# Antibody Fv mutations against an ArsD family protein

The target was an arsenic metallochaperone of the ArsD family from Rhodocyclales, possibly a single domain of the protein. The binder was an antibody Fv of 230 residues.

Target sequence: MEKSVKKIQVFDSAQPTGSGADAGNLAVFADDLAWVAQQGYVVERFNHGLQPLAFAGNPIVKRELDSAGEAALPLIVLNGELALSGRYPNRDELARWMNGAPVPASECCSGGRCC

Starting Fv: VH: QVQLQESGPGLVQPSQSLSITCTVSGFSLASFAFHWVRQSPGKGLEWLGVIYSFDSLQYNAAFISRLSISKDNSKSQVFFKMNSLQTNDTAIYFCVRGGESSSNPEYWGQGTLVTVSA VL: DVLMTQTPLSLPVSLGDQASISCRSSQTLLHRNGNNYLEWYLQKPGQSPKLLIYKASNRASGVPDRFSGSGSGTDFTLKISRVEAADLGVYYCFQRLSNPATFGGGTKLEIK

Folding the sequences together gives this model.
């Protein structure tokens, strides 16, 4: 896989009620993905209830769903490879996948740290 | 300068569909999230849904069966469609751009009044 | 749905007074990343809402420093240190941690 192709694909359950406090959170992961997109990644995010064909059309997703069912979701595919199954990454994990880029203390500041 | 302007039908009959176009200027549409919010005397402010810069959608579950949000980056337009309107859908409808590095609703259009009357 | 309860419903003040508005949520808005997913808006008569405070305590661009937000978890406060005529209107809190995002019922800041 060429490292210059930078793509993250997220496959959510229809009703994200999975493990932990992050399940079903509206803004938390979406804000982190917006930050990832600003770093030049191609970001795609699919909901099983709204885009079922995107799940069926992805061999990695199909394999994981066939194996573990809904417990496989959310699925994170990074540059065409399975990166995470069953939970969302935090911003530190995303930064490490993007080759150790520093995580901003806040996405809300201009000109320095805030928030 | 960041500007958002909603354009809707004004008056709609019950059971009909509502379509609102939000035209934006002063920024690239592709870089931001867009929320839809309505305001009515009976229910106050209600969040309806969002389309993110990466085209992901989230809808308020109360509206998911009849709501569709989309956009056209080349036209600098965000679209809102809601089916099967009833009189309690009478409200001012807002298109709202999210922030630069956070998706919080930040820049509101002036809103468009939609009246649903038999 | 997360219920957002604002108090008071109406807050009469004299110009120059300090004003304090409370917002309480039925669920915590504090995520383990350290952020509170709560915003404050002001809607003046005949206008669209305008963002004042995001993530509980951060002033939006162009918002005067007499506005401050505080609180965490389920209990949040907006303070105005010296009320001016331009501050009159309805204040709303808003949470975006849980879907659906929800607004408070509003607090009307008005002259005595």
């Amino acid at each position: 896989m060429e490292k210059s192709v930078k793509k993250i694909q997220v496959f959510d359950s229809a009703q994200p009620t999975g493990s932990g406090a992050d399940a079903g959170n509206l803004a938390v992961f979406a804000d982190d993905l917006a930050w990832v997109a600003q770093q030049g990644y191609v970001v795609e995010r699919f909901n099983h209830g709204l885009q079922p064909l995107a799940f069926a059309g992805n061999p990695i997703v199909k394999r994981e769903l066939d194996s573990a069912g809904e417990a496989a979701l959310p699925l994170i595919v990074l540059n065409g490879e399975l990166a995470l199954s069953g939970r969302y990454p935090n911003r530190d994990e995303l930064a490490r996948w993007m080759n150790g880029a520093p995580v901003p203390a806040s996405e809300c500041c201009s000109g320095g740290r805030c928030c | 300068q960041v500007q958002l302007q909603e354009s809707g039908p004004g008056l709609v009959q019950p059971s009909q569909s509502l379509s609102i176009t939000c035209t934006v200027s002063g920024f690239s549409l592709a870089s931001f999230a867009f929320h839809w919010v309505r305001q009515s005397p009976g229910k106050g402010l209600e969040w309806l849904g969002v389309i993110y810069s990466f085209d992901s959608l989230q809808y308020n579950a109360a509206f998911i069966s009849r709501l569709s949000i989309s956009k056209d980056n080349s036209k600098s337009q965000v679209f809102f469609k809601m089916n099967s309107l009833q009189t309690n859908d009478t409200a001012i409808y807002f298109c709202v751009r999210g922030g630069e590095s956070s998706s919080n609703p930040e820049y509101w259009g002036q809103g468009t009044l939609v009246t649903v009357s038999a | 749905d997360v219920l957002m309860t604002q108090t008071p419903l109406s807050l009469p003040v004299s110009l120059g007074d300090q004003a304090s508005i409370s917002c309480r949520s039925s669920q915590t808005l504090l995520h383990r990343n350290g952020n509170n997913y709560l915003e404050w808006y002001l809607q003046k008569p005949g206008q669209s809402p305008k963002l004042l405070i995001y993530k509980a305590s951060n002033r939006a661009s162009g918002v005067p420093d007499r506005f401050s937000g505080s609180g965490s978890g389920t209990d949040f406060t907006l303070k105005i240190s010296r009320v001016e005529a331009a501050d009159l209107g309805v204040y709303y809190c808003f949470q975006r941690l849980s879907n659906p995002a929800t607004f408070g019922g509003g607090t009307k800041l008005e002259i005595k």

Binder residues carry H: for the heavy chain or L: for the light chain, and target residues have no prefix. Numbering is sequential along each chain and follows no antibody scheme. All structures and outcomes here are predictions, with no binding measurements behind them.

The site ran from a loop containing D22 and L26 into a helix bearing A27, V28, A30, D31 and L33, beside the strand residues V43 and R45. In the starting model, the light chain met the loop and the start of the helix, CDR-H2 reached across to the strand, and CDR-H3 hydrogen-bonded to D31. Each mutant was made from, and compared with, the best design so far, called the template.

## H:Y52→T and H:S102→D

Predicted affinity fell sharply with H:Y52→T and H:S102→D, and the starting design remained the template. In CDR-H2, H:Y52 had hydrogen-bonded to the L26 backbone and rested against A30. In CDR-H3, H:S102 had hydrogen-bonded to D31. The mutant could not be placed reliably on the target. Threonine lacks tyrosine's reach and aspartate could repel D31, so either mutation may have been responsible.

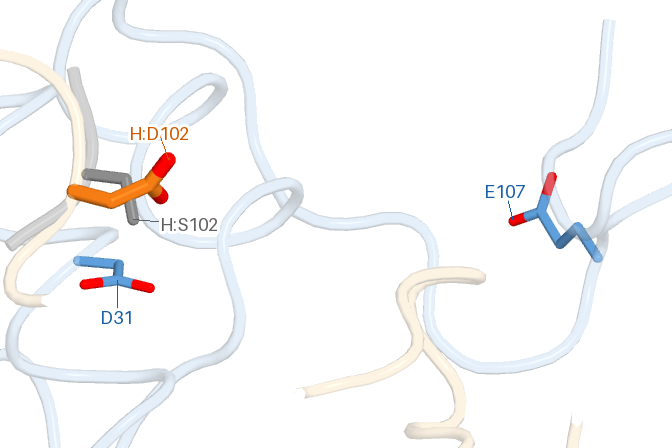
H:S102→D is shown with D31 and E107, with the old side chain in gray, the new one in orange and target residues in blue. Here and below, any dashes link polar atoms that lie close in one sampled model; the text goes by what most predictions agree on, which may be fewer bonds.

## H:S101→G and H:S102→A

The mutant combining H:S101→G and H:S102→A ranked higher and became the template. H:S101 had only brushed D31 and Q38, whereas glycine also came near A34 and W35. Alanine gave up the hydrogen bond from H:S102 to D31 and lay loosely by D31 and A34. Removing bulk and hydroxyl groups may have let CDR-H3 settle more comfortably along the helix.

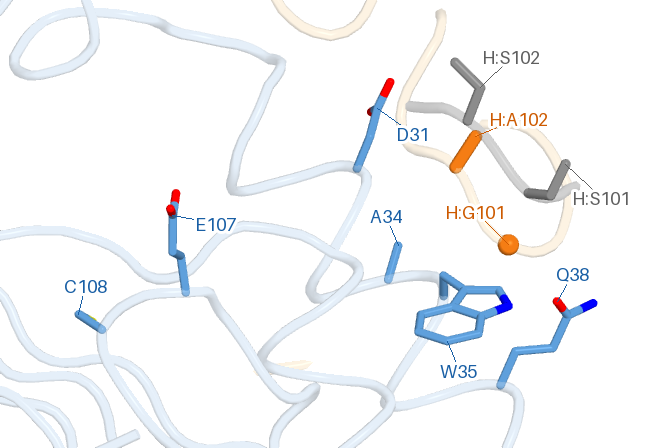
H:S101→G and H:S102→A are shown with D31, A34, W35 and Q38.

## H:F54→L and H:G101→R

Together, H:F54→L and H:G101→R were far inferior by the score. H:F54 in CDR-H2 had lain against A30, L33, V43 and R45, spanning helix and strand, while H:G101 skimmed the helix. No dependable binding pose emerged for the mutant. Leucine offers less surface than an aromatic ring, and arginine may have been too bulky for the glycine's place.

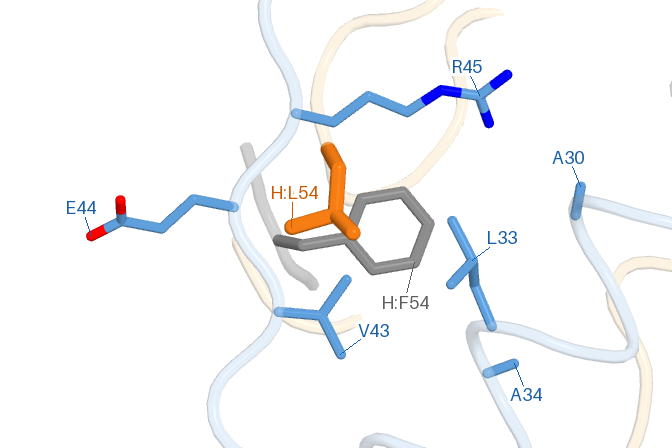
H:F54→L is shown with A30, L33, V43 and R45.

## H:S103→T

With H:S103→T, predicted affinity rose, and the mutation was carried forward. The CDR-H3 serine had hydrogen-bonded to D31 through both backbone and side chain. Threonine preserved that arrangement and added contact with A30. Its extra methyl group probably supplied nonpolar packing while the hydroxyl continued to satisfy the aspartate.

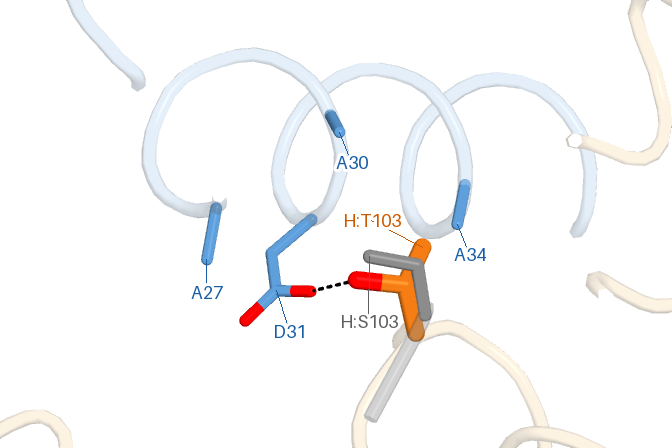
H:S103→T is shown with A27, A30, D31 and A34.

## H:F54→Y and H:G101→N

The pairing of H:F54→Y with H:G101→N ranked lower than the template. Tyrosine retained L33, V43 and R45 but lost A30, and asparagine made no consistent contact where glycine had grazed the helix. The binder shifted, taking H:T103 off A30 as well. A new backbone hydrogen bond from H:E100 to Q38 and a salt bridge between L:K55 and D31 apparently did not compensate.

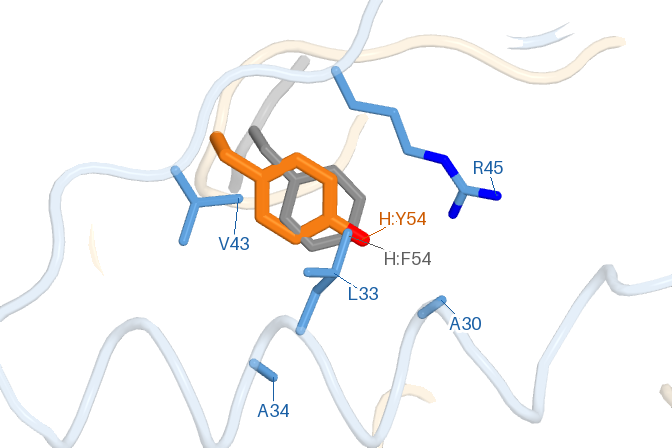
H:F54→Y is shown with A30, L33, V43 and R45.

## H:F32→Y and H:L57→I

H:F32→Y and H:L57→I proved superior by the score, and both entered the template. Neither position, in CDR-H1 and CDR-H2 respectively, touched the target consistently before or after. Elsewhere, H:S56 lost its contact with R45. The contacts did not explain the gain, though an indirect effect on loop shape was possible.

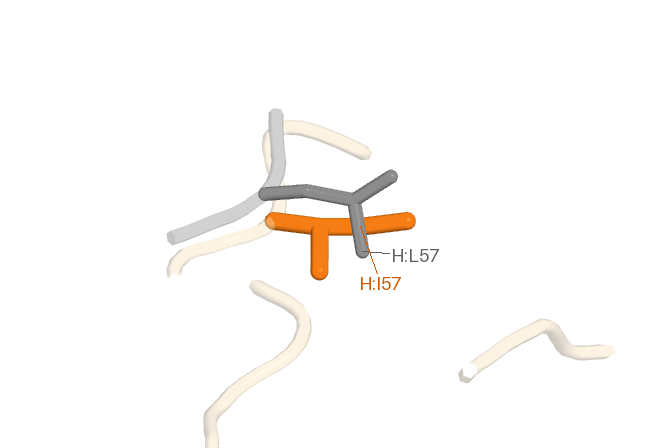
H:L57→I is shown, with no target residue near enough to be drawn.

## H:A102→P and H:T103→P

Introducing H:A102→P and H:T103→P caused a large fall in predicted affinity. H:P102 merely brushed Q38, away from alanine's place by D31 and A34, and H:P103 lost threonine's hold on A30 and D31. The pose moved and H:S56 regained R45, but a backbone hydrogen bond between H:G101 and W35, present in the current template, disappeared. Proline has neither a backbone NH nor a hydroxyl to offer D31, and consecutive prolines probably distorted the loop.

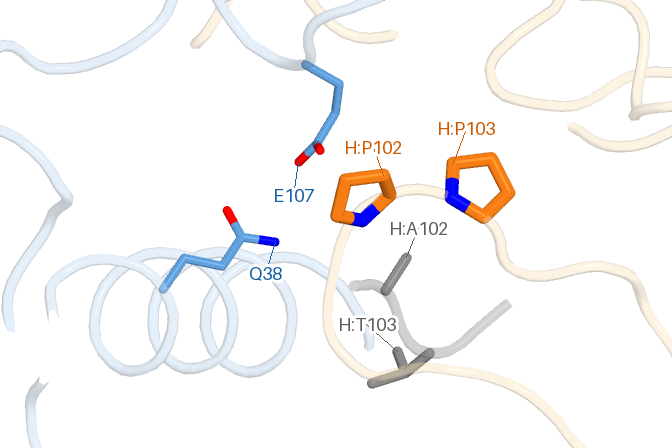
H:A102→P and H:T103→P are shown with Q38 and E107, with the old binder overlaid on the new pose.

## L:L97→V

The CDR-L3 mutant L:L97→V ranked lower. Leucine had pressed against N25 while its backbone hydrogen-bonded to that of L26. Valine kept the backbone bond but lost N25, suggesting that the longer side chain was needed to reach this part of the target loop.

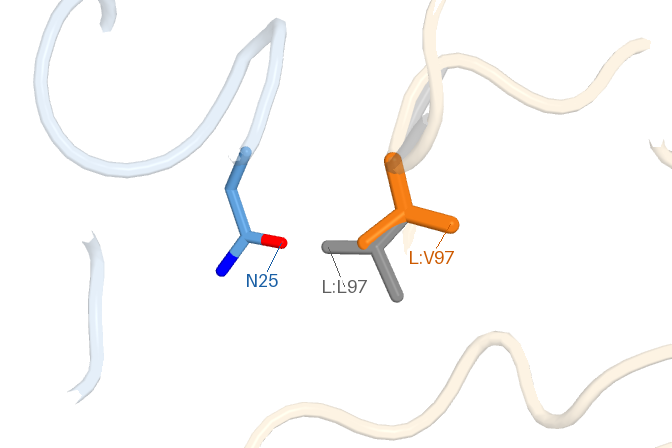
L:L97→V is shown with N25, with the old binder overlaid on the new pose.

## H:G101→S

Predicted affinity dropped steeply when H:G101→S restored the original serine. The backbone hydrogen bond to W35 vanished, leaving only glancing contacts with D31, A34, W35 and Q38. This single mutation isolated the value of glycine in this template. Even a small side chain seemed to hinder the close approach or backbone conformation that the bond required.

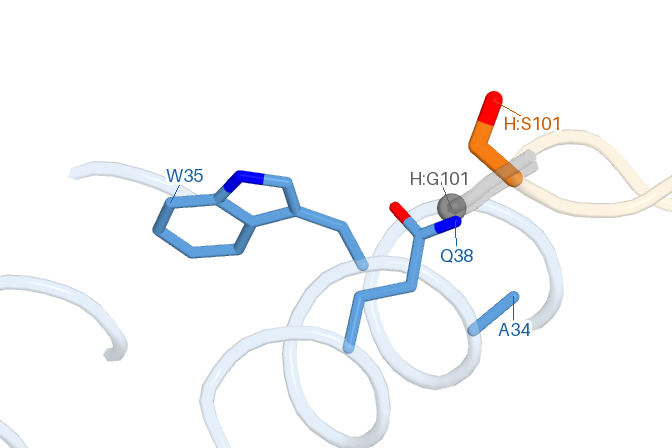
H:G101→S is shown with A34, W35 and Q38.

## H:F54→Y and L:Y37→E

By the score, the mutant carrying H:F54→Y and L:Y37→E was inferior. H:Y54 again missed A30. In CDR-L1, L:Y37 had covered A27 and V28, but glutamate, a poor chemical match for those nonpolar residues, reached only V28. The pose shifted, breaking the hydrogen bonds from H:G101 to W35 and from L:H31 to D22. H:S56 met R45 and L:K55 moved away from the like-charged R91, evidently without offsetting the losses.

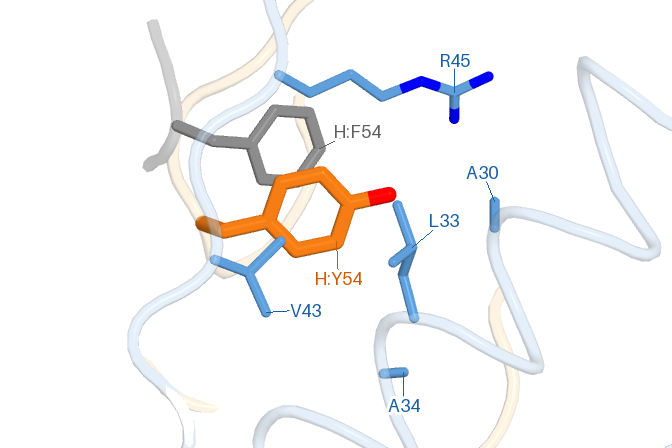
H:F54→Y is shown with A30, L33, V43 and R45.

## L:S98→D

L:S98→D left predicted affinity essentially unchanged and was not adopted. Serine in CDR-L3 had grazed G24 and L26, and aspartate grazed N25 and L26. With so little contact, this position appeared able to accept a negative charge without benefiting from it.

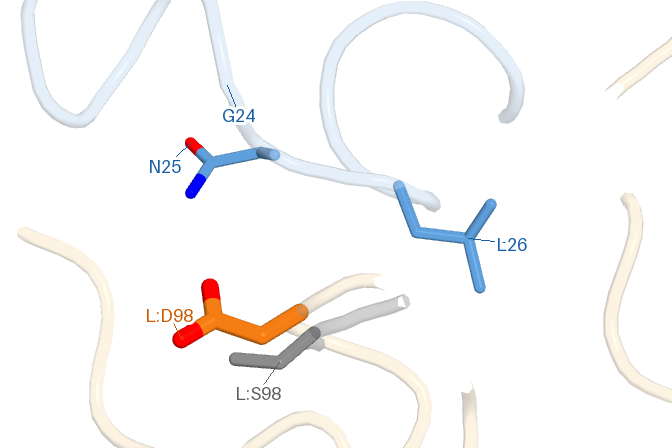
L:S98→D is shown with G24, N25 and L26.

## H:G101→L and L:Y37→N

A lower rank followed from H:G101→L with L:Y37→N. Leucine lost glycine's bond to W35 and found no stable contact, while asparagine left A27 and only skimmed V28. Both H:F54 and H:T103 came off A30, and L:H31 lost its bond to D22, although L:L97 gained a backbone bond to G24. Added bulk in one place and a missing ring in the other could each have loosened the fit along the helix.

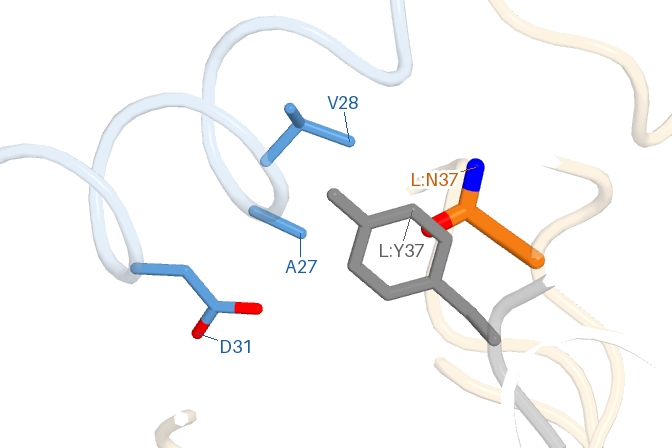
L:Y37→N is shown with A27, V28 and D31.

## L:R32→E and L:Y37→D

The CDR-L1 mutations L:R32→E and L:Y37→D sent predicted affinity far down. Arginine had lain against A21 and formed a salt bridge with D22, whereas glutamate made no lasting contact. Aspartate lost V28 and scarcely reached A27. The bonds from H:G101 to W35 and from L:H31 to D22 also went, while H:S56 met R45 and L:K55 left R91. Added negative charge probably suited neither the acidic D22 nor the nonpolar patch.

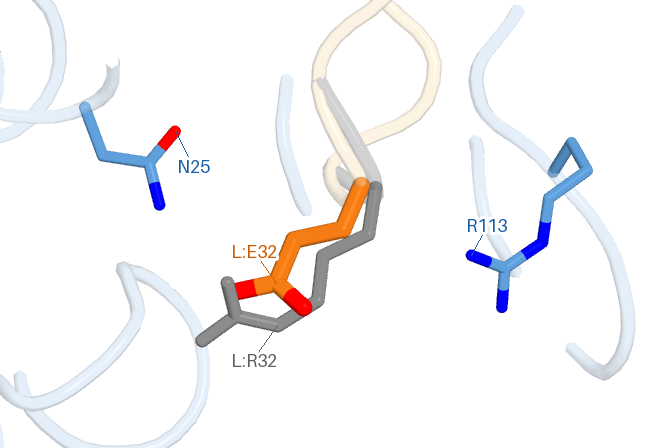
L:R32→E is shown with N25 and R113, with the old binder overlaid on the new pose.

## L:N33→R and L:Y37→F

This mutant, with L:N33→R and L:Y37→F, ranked far lower. In CDR-L1, L:N33 had only brushed V28, while arginine formed a salt bridge with D32 and leaned on N90. Phenylalanine kept tyrosine's contacts with A27 and V28. The local contacts did not account for the fall, but the bond between H:G101 and W35 was lost, hinting at a disturbance across the interface.

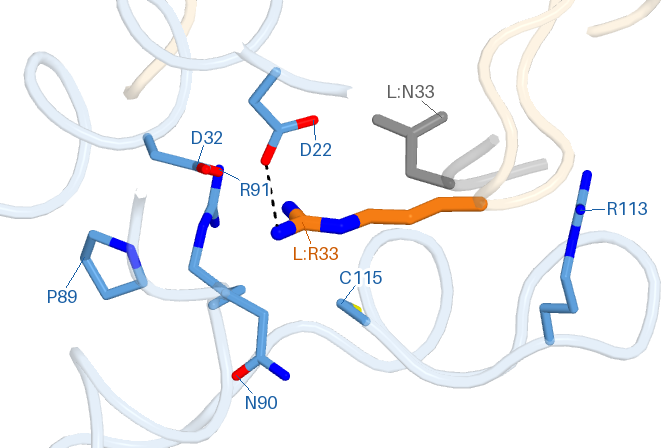
L:N33→R is shown with D32, N90 and R91, with the old binder overlaid on the new pose.

## H:G101→S and L:R32→H

Combining H:G101→S with L:R32→H gave a mutant that was greatly inferior by the score. Serine again traded the W35 bond for faint helix contacts, and histidine, shorter than arginine and mostly uncharged, held neither A21 nor D22. H:W47 left L26, H:Y52 lost its bond to the L26 backbone, and H:F54 left V43. Serine alone had already caused a large fall, so histidine's share was uncertain.

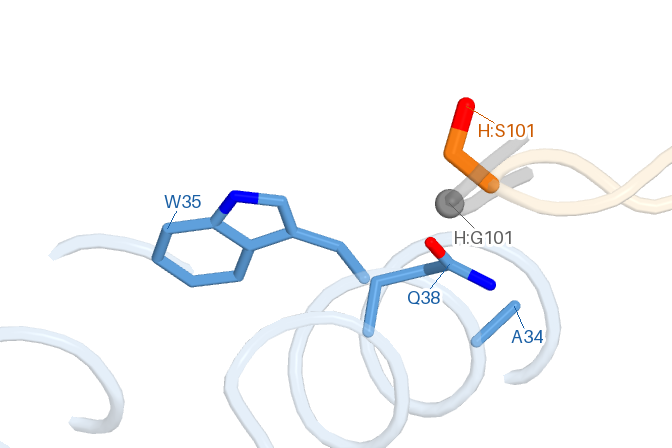
H:G101→S is shown with A34, W35 and Q38.

## L:H31→Y

The mutant L:H31→Y ranked about level with the template, which was retained. Histidine in CDR-L1 had hydrogen-bonded to D22 and rested on V28, and tyrosine kept only the V28 contact. Either the hydrogen bond contributed little or the larger ring made up for it.

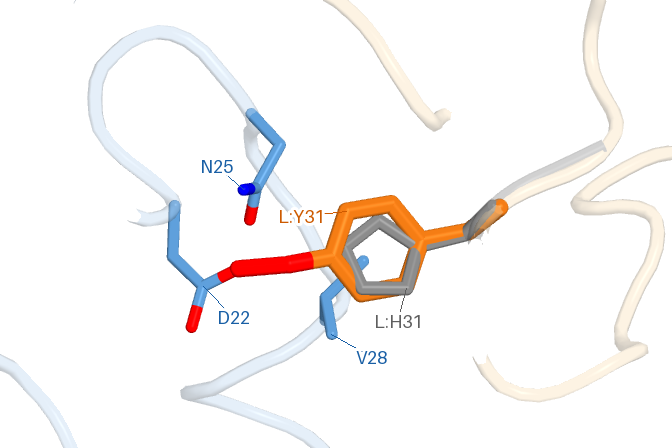
L:H31→Y is shown with D22, N25 and V28.

## H:T103→S and L:N99→K

Predicted affinity fell a long way with H:T103→S and L:N99→K. Serine maintained the hydrogen bonding to D31 but lost A30, reversing the earlier gain. In CDR-L3, L:N99 had sat against L26, whereas lysine only grazed G24 and L26. Both mutations thinned the packing, and their separate costs could not be resolved.

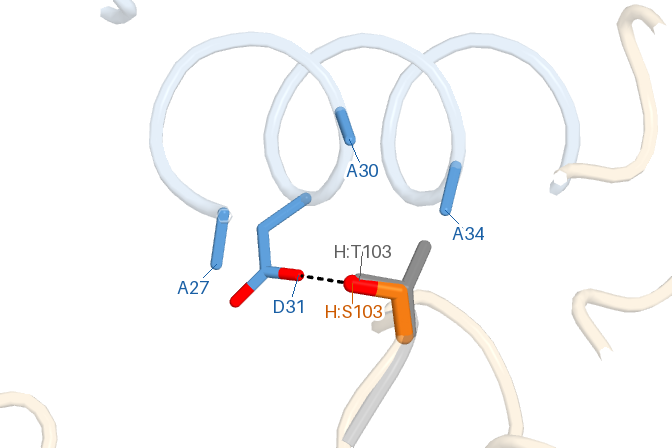
H:T103→S is shown with A27, A30, D31 and A34.

## The final design

The best design carried H:F32→Y, H:L57→I, H:S101→G, H:S102→A and H:S103→T, with the light chain unchanged. It ranked far higher than the start, and its interface was predicted with confidence.

Final Fv: VH: QVQLQESGPGLVQPSQSLSITCTVSGFSLASYAFHWVRQSPGKGLEWLGVIYSFDSIQYNAAFISRLSISKDNSKSQVFFKMNSLQTNDTAIYFCVRGGEGATNPEYWGQGTLVTVSA VL: DVLMTQTPLSLPVSLGDQASISCRSSQTLLHRNGNNYLEWYLQKPGQSPKLLIYKASNRASGVPDRFSGSGSGTDFTLKISRVEAADLGVYYCFQRLSNPATFGGGTKLEIK

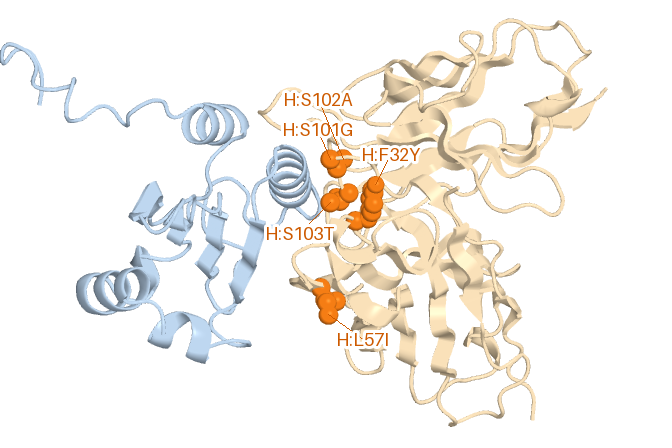
The whole final complex is shown with the target in pale blue, the binder in pale orange and the side chains that differ from the start as orange spheres.

## What the target wants from a binder

The predictions favored a compact CDR-H3 against the helix, with glycine at H:101 for a backbone bond to W35 and threonine at H:103 to bond with D31 and cover A30. At the target loop, they favored leucine at L:97, which reached N25 while bonding to the L26 backbone. Single mutations supported each of these choices. H:A102, H:Y32 and H:I57 arrived in pairs and had no individual support.

The top-ranked model also used aromatic rings at H:Y52 by L26 and A30, at H:F54 between helix and strand, and at L:Y37 over A27 and V28. Arginines at L:32 and L:96 paired with D22 and D31, while H:W47, H:Q58 and L:N99 surrounded L26. These positions were changed only in combination or not at all, so the case for keeping them was less direct. L:S98 and L:H31 each tolerated the one substitution tried.

The predictions argued against a side chain at H:101, paired prolines in CDR-H3, a shorter residue at L:97, and acidic residues at L:32 and L:37. Mutants that gained a salt bridge but lost contact with A30 or W35 still ranked lower, so the models favored preserving the close fit along the helix over adding charge pairs.